# Changes to an antibody Fv against a phage integrase SAM-like domain

The target was a phage integrase SAM-like domain-containing protein from Parabacteroides.

Target sequence: MDEKDLVEGIREYISLLQKEGRYSSAKSYQDAMNSFIRYSGTDRIPYTYINKDTLRRYEAYLLEKGCMRNTVSTYIRRLRCIY

Starting Fv, with each chain numbered sequentially: VH: EVQLVQSGAEVKKPGASVKVSCKASGYTFTDYLMYWVRQAPGQGLEWIGEISSYDGETNFNEKFKSRATLTVDTSTSTAYLELSSLRSEDTAVYYCARFDSEGYWGQGTLVTVSS VL: DIQMTQSPSSLSASVGDRVTITCKASQNIDFFLAWFQQKPGKAPKGLIYSASSLASGVPSRFSGSGSGTDFTLTISSLQPEDFATYYCQQTGFGTITFGQGTKVEIK

Structure prediction before any mutation:
Amino acid sequence: MDEKDLVEGIREYISLLQKEGRYSSAKSYQDAMNSFIRYSGTDRIPYTYINKDTLRRYEAYLLEKGCMRNTVSTYIRRLRCIY
Amino acid sequence: EVQLVQSGAEVKKPGASVKVSCKASGYTFTDYLMYWVRQAPGQGLEWIGEISSYDGETNFNEKFKSRATLTVDTSTSTAYLELSSLRSEDTAVYYCARFDSEGYWGQGTLVTVSS
Amino acid sequence: DIQMTQSPSSLSASVGDRVTITCKASQNIDFFLAWFQQKPGKAPKGLIYSASSLASGVPSRFSGSGSGTDFTLTISSLQPEDFATYYCQQTGFGTITFGQGTKVEIK
């Protein structure tokens, strides 16, 4: 299937980082991906569903859950890098 | 091809514990979350929790949080659900699942709790 | 906690009928809603993800719509293999809740 979504894009980038030996960066993207999948409850997320409002709601969710601001900022940056 | 193969049916008495296994194959085990869901006879589906096979981090339905333990063994690509202090209402088919567009589910494990 | 309410709980229909099942969330869940099909003795099978995205290999007669609190699964022309129980699933916000199911029976 050539329909792409956010999680598929992140997994491809993680694979690239691992091939380049950039394991710390790969882990950072893995953590961000897992956090978003837990938020959404699915790993099928079309890029068309990701926008400024979606990310703002996700950020609010993370802060309400008690995530540290630095962690939230990192997760948002990783998601923005992919889409 | 992706497969999730679960351990066999269990019969337990109230107060006991049960441990259900789910062996994954056909994909990179550490790339996906593993979800656990149960279905009592003739009833709907109920989420128990999920675990990251990457780092072991878990998330639980509050109903099960005090009694459920989720673990993974990455060397065997196997996820485990342990449920303690069993009661008759815990009688159900227990499923492991990967929630993606393919919707891969294990075949189910019947756990019967009877006195 | 988020509650998911399906309507109807059961229905009878004939091959070729258009079938509509609704699912209501007790609070706004954006587009984080999935639909599953389950036949007796079998594990559920995914149909729709993210409210309206058709799962791989699922026939185009299945469609999903809605966002926020009101969601619909539509089968445009019911086939013999579509007689099953259908569940909606809230998937977002760190929890998962299922509707109680809708049994679609042959008339």
């Amino acid at each position: 299937m050539d329909e792409k979504d956010l999680v598929e894009g992140i997994r491809e980038y993680i694979s690239l980082l691992q091939k380049e030996g950039r394991y710390s960066s790969a882990k950072s993207y893995q953590d961000a991906m897992n956090s978003f999948i837990r938020y959404s409850g699915t790993d099928r997320i079309p890029y068309t569903y990701i926008n400024k409002d979606t990310l703002r709601r996700y950020e609010a969710y993370l802060l309400e859950k008690g995530c540290m601001r630095n962690t939230v900022s990192t997760y948002i940056r990783r998601l923005r890098c992919i889409y | 091809e992706v497969q999730l193969v679960q351990s066999g049916a269990e019969v337990k008495k109230p107060g006991a514990s049960v441990k259900v296994s789910c062996k994954a194959s056909g994909y990179t085990f550490t790339d996906y979350l593993m979800y656990w869901v149960r279905q009592a006879p003739g009833q709907g589906l109920e989420w128990i929790g999920e675990i990251s096979s990457y780092d072991g981090e878990t998330n639980f339905n509050e109903k099960f949080k005090s009694r459920a333990t989720l673990t993974v063994d990455t060397s065997t690509s196997t996820a485990y659900l342990e449920l303690s202090s069993l009661r008759s209402e815990d009688t159900a088919v227990y499923y492991c699942a990967r929630f993606d567009s393919e919707g891969y589910w294990g075949q189910g494990t019947l756990v019967t709790v009877s006195s | 906690d988020i509650q998911m309410t399906q309507s109807p709980s059961s229905l009878s229909a004939s091959v070729g009928d258009r079938v509509t099942i609704t699912c209501k969330a007790s609070q706004n869940i954006d587009f984080f809603l999935a639909w599953f099909q389950q036949k007796p003795g079998k594990a559920p099978k995914g149909l729709i993800y993210s409210a309206s995205s058709l799962a791989s290999g699922v026939p185009s007669r299945f469609s999903g719509s809605g966002s926020g609190t009101d969601f619909t699964l539509t089968i445009s022309s019911l086939q013999p293999e579509d007689f099953a129980t259908y569940y909606c699933q809230q998937t977002g916000f760190g929890t998962i809740t299922f509707g109680q199911g809708t049994k679609v029976e042959i008339k």

None of these binders was made or tested, so all structures and binding effects are predictions.

## Trial 1: heavy Phe99Val

Predicted engagement of the target by the heavy Phe99Val variant intensified. In CDR-H3, Phe99 had made a backbone hydrogen bond to target Asp43, whereas valine rested against target Gly41. Heavy Tyr54 and Ser101 gained hydrogen bonds, and a salt bridge to target Arg38 passed from heavy Glu50 to heavy Asp55. The smaller residue may have let the loops settle differently. This variant became the parent.

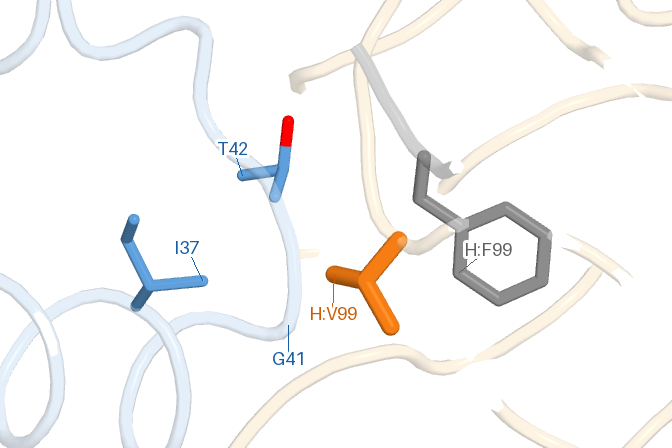
Heavy Phe99Val, with the old side chain gray, the new one orange, and target Ile37, Gly41 and Thr42 blue. Each close-up shows one of several predicted models, with close polar atoms joined by dashes; the discussion ignores those that don't recur across predictions.

## Trial 2: heavy Glu57Trp + light Phe93Val

With heavy Glu57Trp + light Phe93Val, modelled association with the target deteriorated. In CDR-H2, tryptophan replaced a salt bridge to target Arg38 with packing. In CDR-L3, valine kept the backbone hydrogen bond to target Tyr39 but lost the ring's contact with it. Either loss could have been responsible, and the parent was kept.

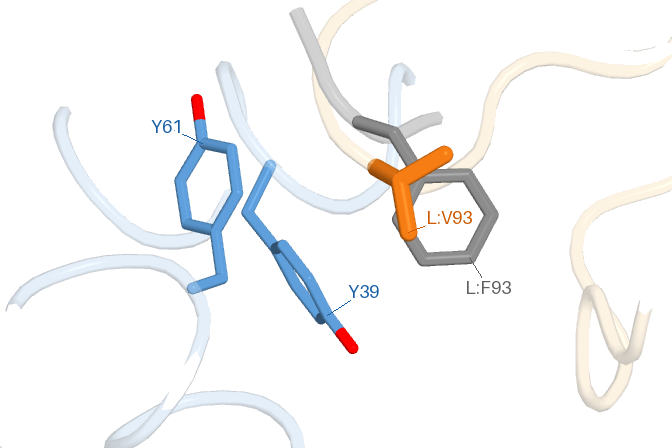
Light Phe93Val beside target Tyr39 and Tyr61.

## Trial 3: light Asp30Trp

The change was light Asp30Trp. Relative to the parent, predicted affinity was lowered. The CDR-L1 aspartate had formed a salt bridge with target Arg57. Tryptophan lay against target Thr54 and Arg57, but its bulk apparently did not make up for the charge pair and the hydrogen bonds lost elsewhere. It was dropped.

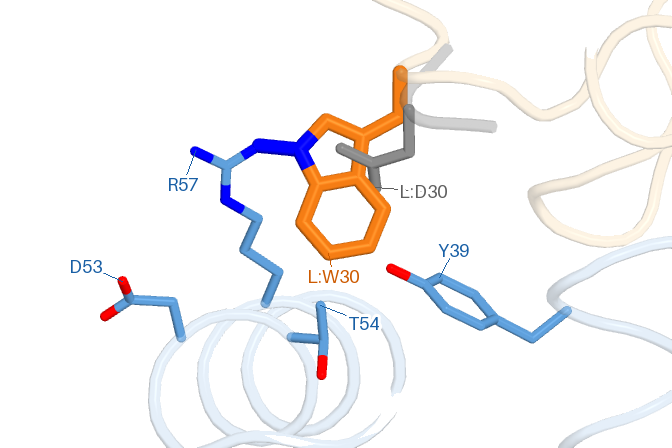
Light Asp30Trp with target Tyr39, Asp53, Thr54 and Arg57.

## Trial 4: heavy Glu50Ile + heavy Tyr54His

With heavy Glu50Ile + heavy Tyr54His in place, the binder was predicted to roughly match the parent. Histidine, also a polar ring, preserved tyrosine's contact with target Gln30 and hydrogen bond to target Asp31. Isoleucine packed against target Arg38, which lost its salt bridges to heavy Asp55 and Glu57. Gains and losses may have cancelled, and neither change was kept.

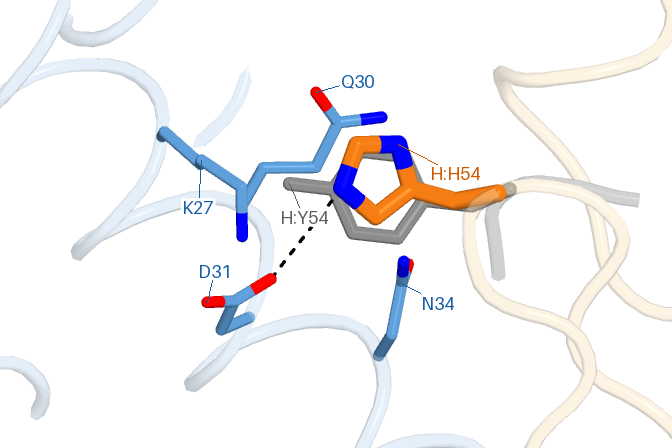
Heavy Tyr54His among target Lys27, Gln30, Asp31 and Asn34.

## Trial 5: heavy Glu102Arg + light Phe32Asn

In this binder, heavy Glu102Arg + light Phe32Asn sharply reduced computed binding. Heavy Glu102 had grazed target Arg44, and light Phe32 had covered target Tyr39 and Ser40. The variant could not be placed reliably, so charge repulsion and lost aromatic packing are only possible explanations. The parent stood.

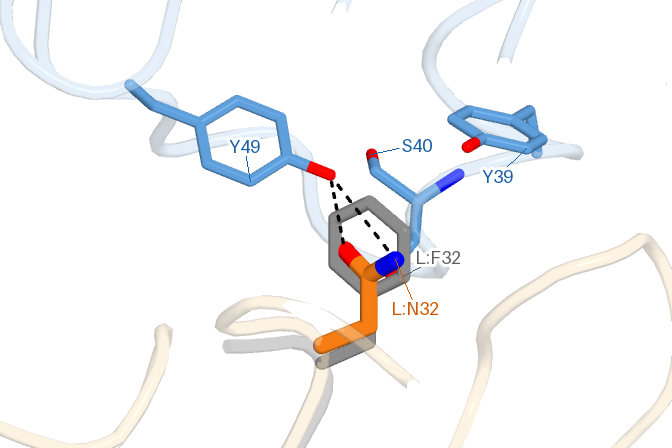
Light Phe32Asn with target Tyr39, Ser40 and Tyr49.

## Trial 6: light Ser52Asp

Modelled engagement of the target by the light Ser52Asp variant waned. The CDR-L2 serine had hydrogen-bonded to target Tyr49, while aspartate found no stable partner. Light Ser50 also lost its bond to that tyrosine, although light Asp30 gained one. A neutral hydroxyl seemed to suit this spot better, and serine stayed.

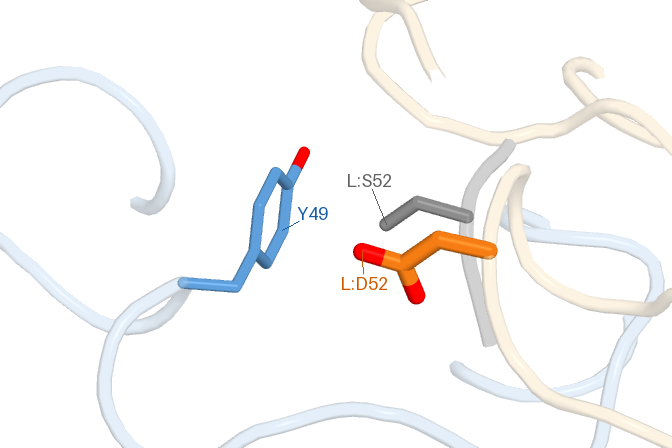
Light Ser52Asp near target Tyr49.

## Trial 7: heavy Glu57Ser + light Thr91Asp

With heavy Glu57Ser + light Thr91Asp, predicted association deteriorated greatly. Heavy Glu57 had paired with target Arg38, and light Thr91 in CDR-L3 had bonded to the backbone of target Ser40 and touched Gly41. No dependable pose emerged. Removing a salt bridge or burying a charge against backbone could each have been costly. Both changes were discarded.

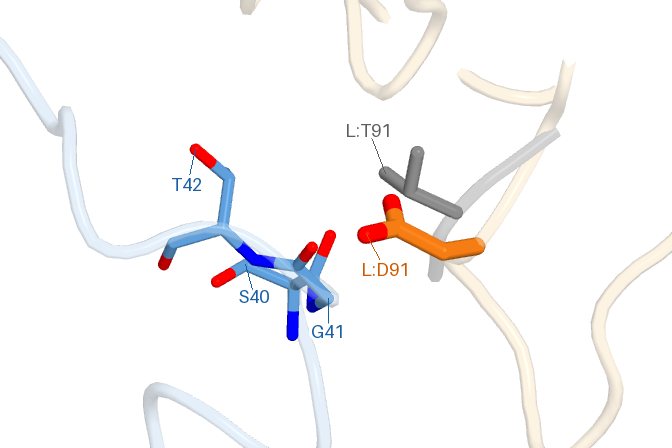
Light Thr91Asp, laid onto the parent's pose, with target Ser40, Gly41 and Thr42.

## Trial 8: heavy Glu57Gln + light Thr91Leu

This trial combined heavy Glu57Gln + light Thr91Leu. Expected affinity fell below the parent's. Glutamine exchanged the salt bridge to target Arg38 for a backbone hydrogen bond. Leucine still touched target Gly41 but had no hydroxyl for the backbone of Ser40. Each change gave up a polar side-chain contact, which plausibly mattered, and neither was retained.

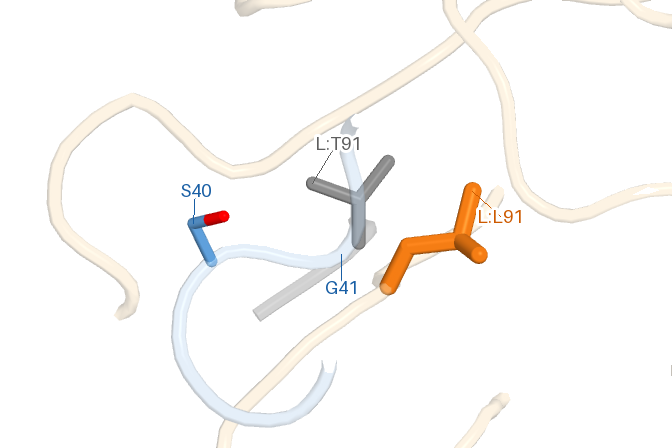
Light Thr91Leu beside target Ser40 and Gly41.

## Trial 9: heavy Ser101Ala + light Thr91His

With heavy Ser101Ala + light Thr91His in place, the binder was predicted to outbind the parent. Histidine hydrogen-bonded to the backbone of both target Ser40 and Gly41 and extended the packing to Thr42. Alanine gave up serine's side-chain bonds but kept its backbone bond to target Asp43 and its contact with Arg44, which gained a salt bridge to heavy Glu102. The polar ring may have suited this target loop, though its effect was not isolated. Both changes were carried forward.

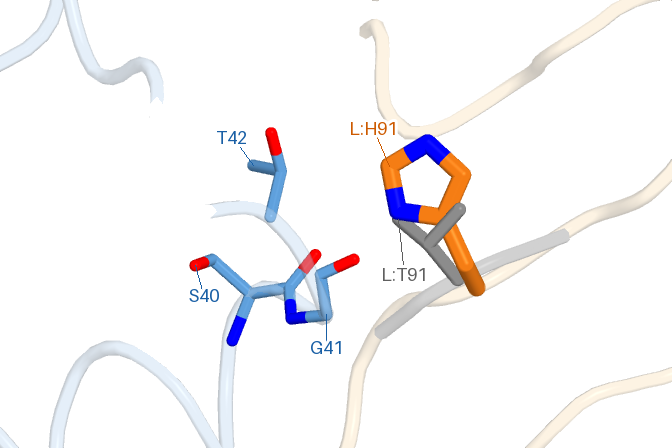
Light Thr91His with target Ser40, Gly41 and Thr42.

## Trial 10: heavy Leu33Phe + light His91Asn

Together, heavy Leu33Phe + light His91Asn greatly reduced predicted binding. Heavy Leu33 in CDR-H1 had leaned on target Arg38, and light His91 had held target Ser40 through Thr42. The shorter asparagine may have failed to span that stretch, but the pose was too uncertain to tell. The parent was unchanged.

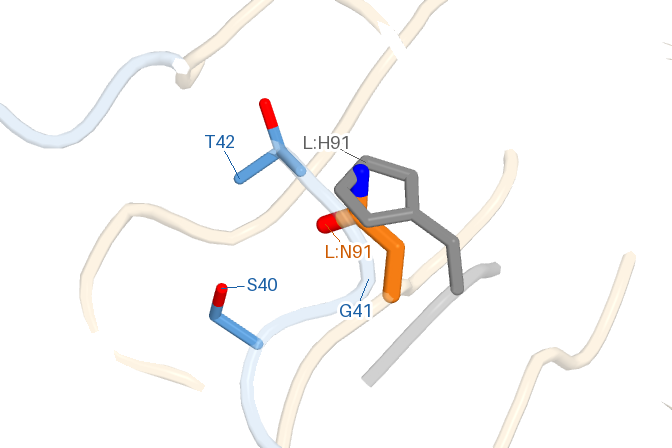
Light His91Asn with target Ser40, Gly41 and Thr42.

## Trial 11: heavy Val99Lys + light Gly92Met

Computed engagement by the heavy Val99Lys + light Gly92Met variant intensified. Lysine lay against target Gly41 as valine had, without forming a salt bridge. Methionine packed against target Tyr39, which glycine had scarcely reached. Light Phe32 shifted from that tyrosine to target Thr42 and Ile45, and light Phe93 reached target Tyr61. Broader packing was a plausible cause, and this variant became the parent.

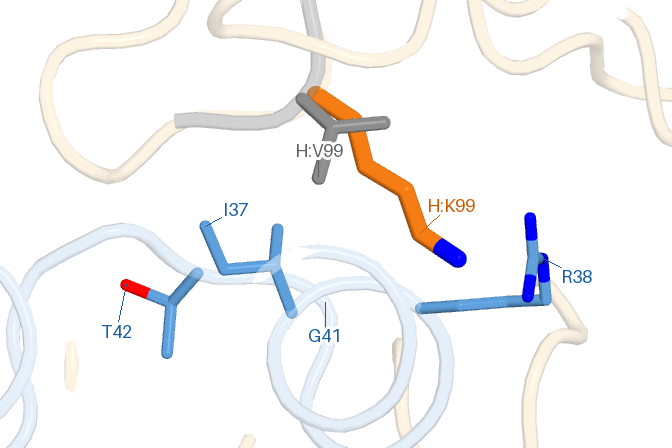
Heavy Val99Lys among target Ile37, Arg38, Gly41 and Thr42.

## Trial 12: heavy Ser52Arg

With heavy Ser52Arg, modelled association deteriorated severely. The CDR-H2 serine had hydrogen-bonded to target Asn34. Arginine reached that residue's backbone but brought a positive charge close to target Arg38, and heavy Tyr54 lost hold of target Asp31 and Asn34. Repulsion and crowding probably both contributed. Serine was retained.

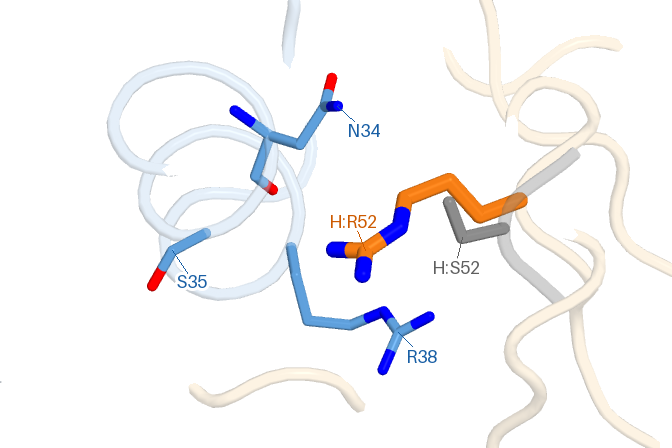
Heavy Ser52Arg near target Asn34, Ser35 and Arg38.

## Trial 13: light Asn28Asp + light Phe32Ile

The changes were light Asn28Asp + light Phe32Ile, both in CDR-L1. Relative to the parent, predicted affinity was much lower. Light Asn28 had only brushed target Arg57, whereas light Phe32 had nestled among target Ser40, Thr42, Ile45 and Tyr49. Losing the ring seemed the likelier cause, although no reliable pose supported this. Neither change was kept.

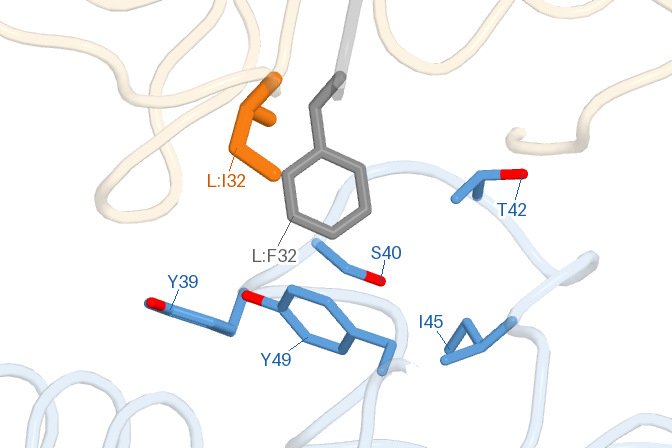
Light Phe32Ile among target Tyr39, Ser40, Thr42, Ile45 and Tyr49.

## Trial 14: heavy Leu33Ile + heavy Ser52Gly

With heavy Leu33Ile + heavy Ser52Gly in place, the binder was expected to perform about as well as the parent. Isoleucine preserved leucine's contact with target Arg38. Glycine gave up the hydrogen bond to target Asn34, as did heavy Asp55, suggesting that these bonds were dispensable here. The parent stayed as it was.

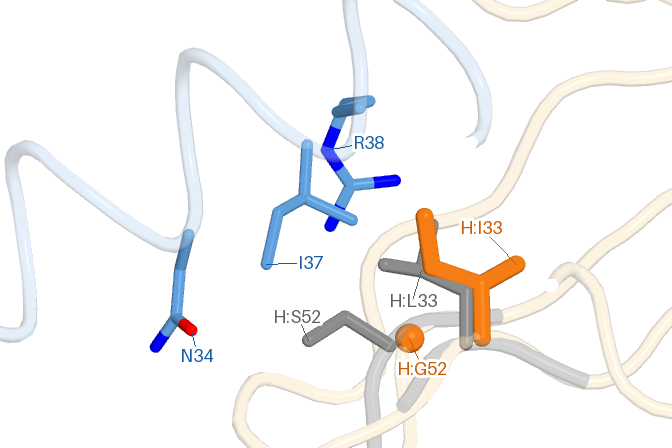
Heavy Leu33Ile + heavy Ser52Gly with target Asn34, Ile37 and Arg38.

## Trial 15: heavy Leu33Phe + heavy Asp100Ser

In this binder, heavy Leu33Phe + heavy Asp100Ser boosted predicted binding. Phenylalanine spread along the target helix over Asn34, Ile37 and Arg38, where leucine had met only Arg38. Heavy position 100 made little contact either way, but serine removed a negative charge near target Asp43. Either change could have helped, and both entered the parent. The result also suggested that light His91Asn had been the liability in trial 10.

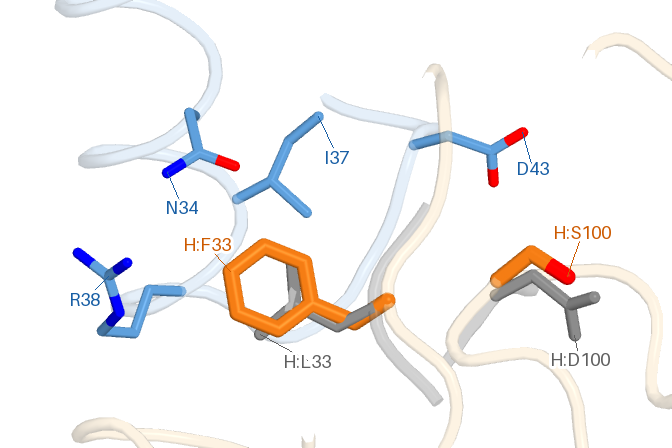
Heavy Leu33Phe + heavy Asp100Ser with target Asn34, Ile37, Arg38 and Asp43.

## Trial 16: heavy Ala101Pro + light Gly94Asn

Predicted engagement by the heavy Ala101Pro + light Gly94Asn variant waned sharply. Proline, which has no amide hydrogen, still touched target Arg44 but lost alanine's backbone bond to Asp43. Asparagine kept glycine's backbone bond to target Arg38 and added packing. Heavy Asp31, Tyr32 and Ser52 lost polar contacts, so either change may have strained a loop and shifted the fit. Both were dropped.

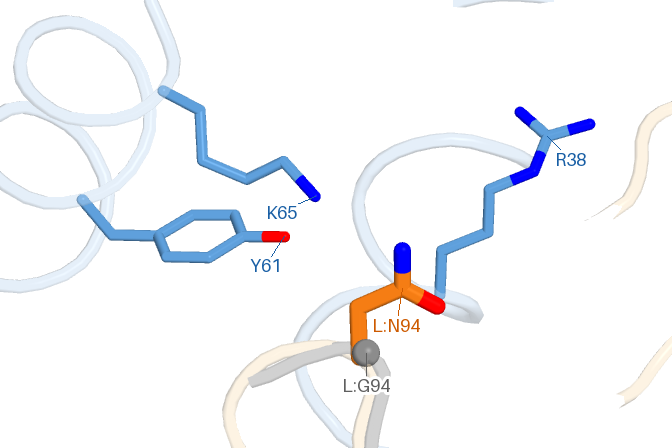
Light Gly94Asn near target Arg38, Tyr61 and Lys65.

## Trial 17: heavy Phe33Arg + light Tyr49Gln

With heavy Phe33Arg + light Tyr49Gln, computed association deteriorated greatly. Arginine lost the ring's contacts with target Asn34 and Ile37 and set a like charge beside Arg38. In the light framework, glutamine replaced tyrosine's packing against target Arg44 with a hydrogen bond. Both target arginines may have preferred an aromatic neighbour. The parent was kept.

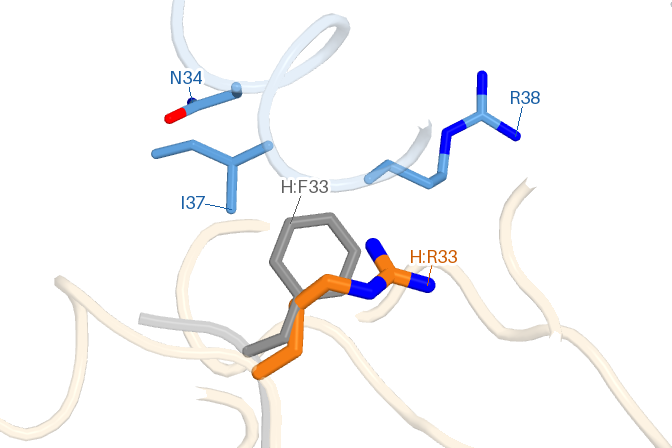
Heavy Phe33Arg beside target Asn34, Ile37 and Arg38.

## Trial 18: heavy Asp55Pro + light Asp30Ser

This trial paired heavy Asp55Pro + light Asp30Ser. Predicted affinity fell far below the parent's. Proline lost the hydrogen bond to target Asn34, while serine lost the salt bridge to target Arg57 and nearly all contact with target Tyr49. Since the Asn34 bond had seemed dispensable in trial 14, a distorted CDR-H2 or the light-chain losses were likelier causes. Neither change was adopted.

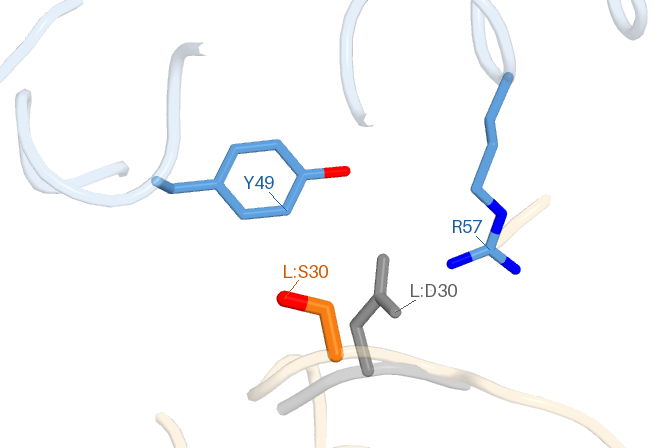
Light Asp30Ser with target Tyr49 and Arg57.

## Heavy Leu33Phe + Phe99Lys + Asp100Ser + Ser101Ala and light Thr91His + Gly92Met

The best design came from trial 15. It had a confidently modelled interface and was predicted to bind far better than the starting Fv.

Final sequence: VH: EVQLVQSGAEVKKPGASVKVSCKASGYTFTDYFMYWVRQAPGQGLEWIGEISSYDGETNFNEKFKSRATLTVDTSTSTAYLELSSLRSEDTAVYYCARKSAEGYWGQGTLVTVSS VL: DIQMTQSPSSLSASVGDRVTITCKASQNIDFFLAWFQQKPGKAPKGLIYSASSLASGVPSRFSGSGSGTDFTLTISSLQPEDFATYYCQQHMFGTITFGQGTKVEIK

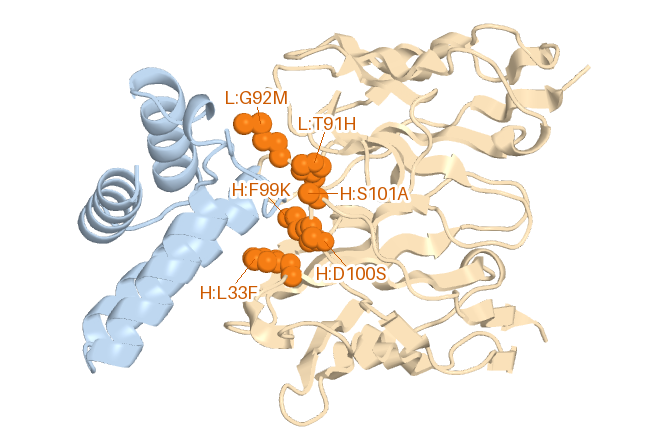
The final complex, with the target pale blue, the binder pale orange and the side chains that differ from the start as orange spheres.

Most changes came in pairs, so preferences at single positions remain inferences. Around target Tyr39 to Ile45, the predictions favored a hydrogen-bonding ring at light 91, methionine at light 92, and aromatic residues at light 32, 49 and 93. In CDR-H3, they favored valine or lysine at heavy 99 against target Gly41, a neutral heavy 100, and a small heavy 101 whose backbone could bond to target Asp43.

Along the target helix from Lys27 to Arg38, the predictions favored phenylalanine at heavy 33, a small residue at heavy 52 and a polar ring at heavy 54. On the light-chain side, they favored aspartate at light 30, facing target Tyr49 and Arg57.

They disfavored arginine at heavy 33 or 52 near target Arg38, aspartate at light 52 or 91, proline at heavy 55 or 101, and loss of the ring at light 32.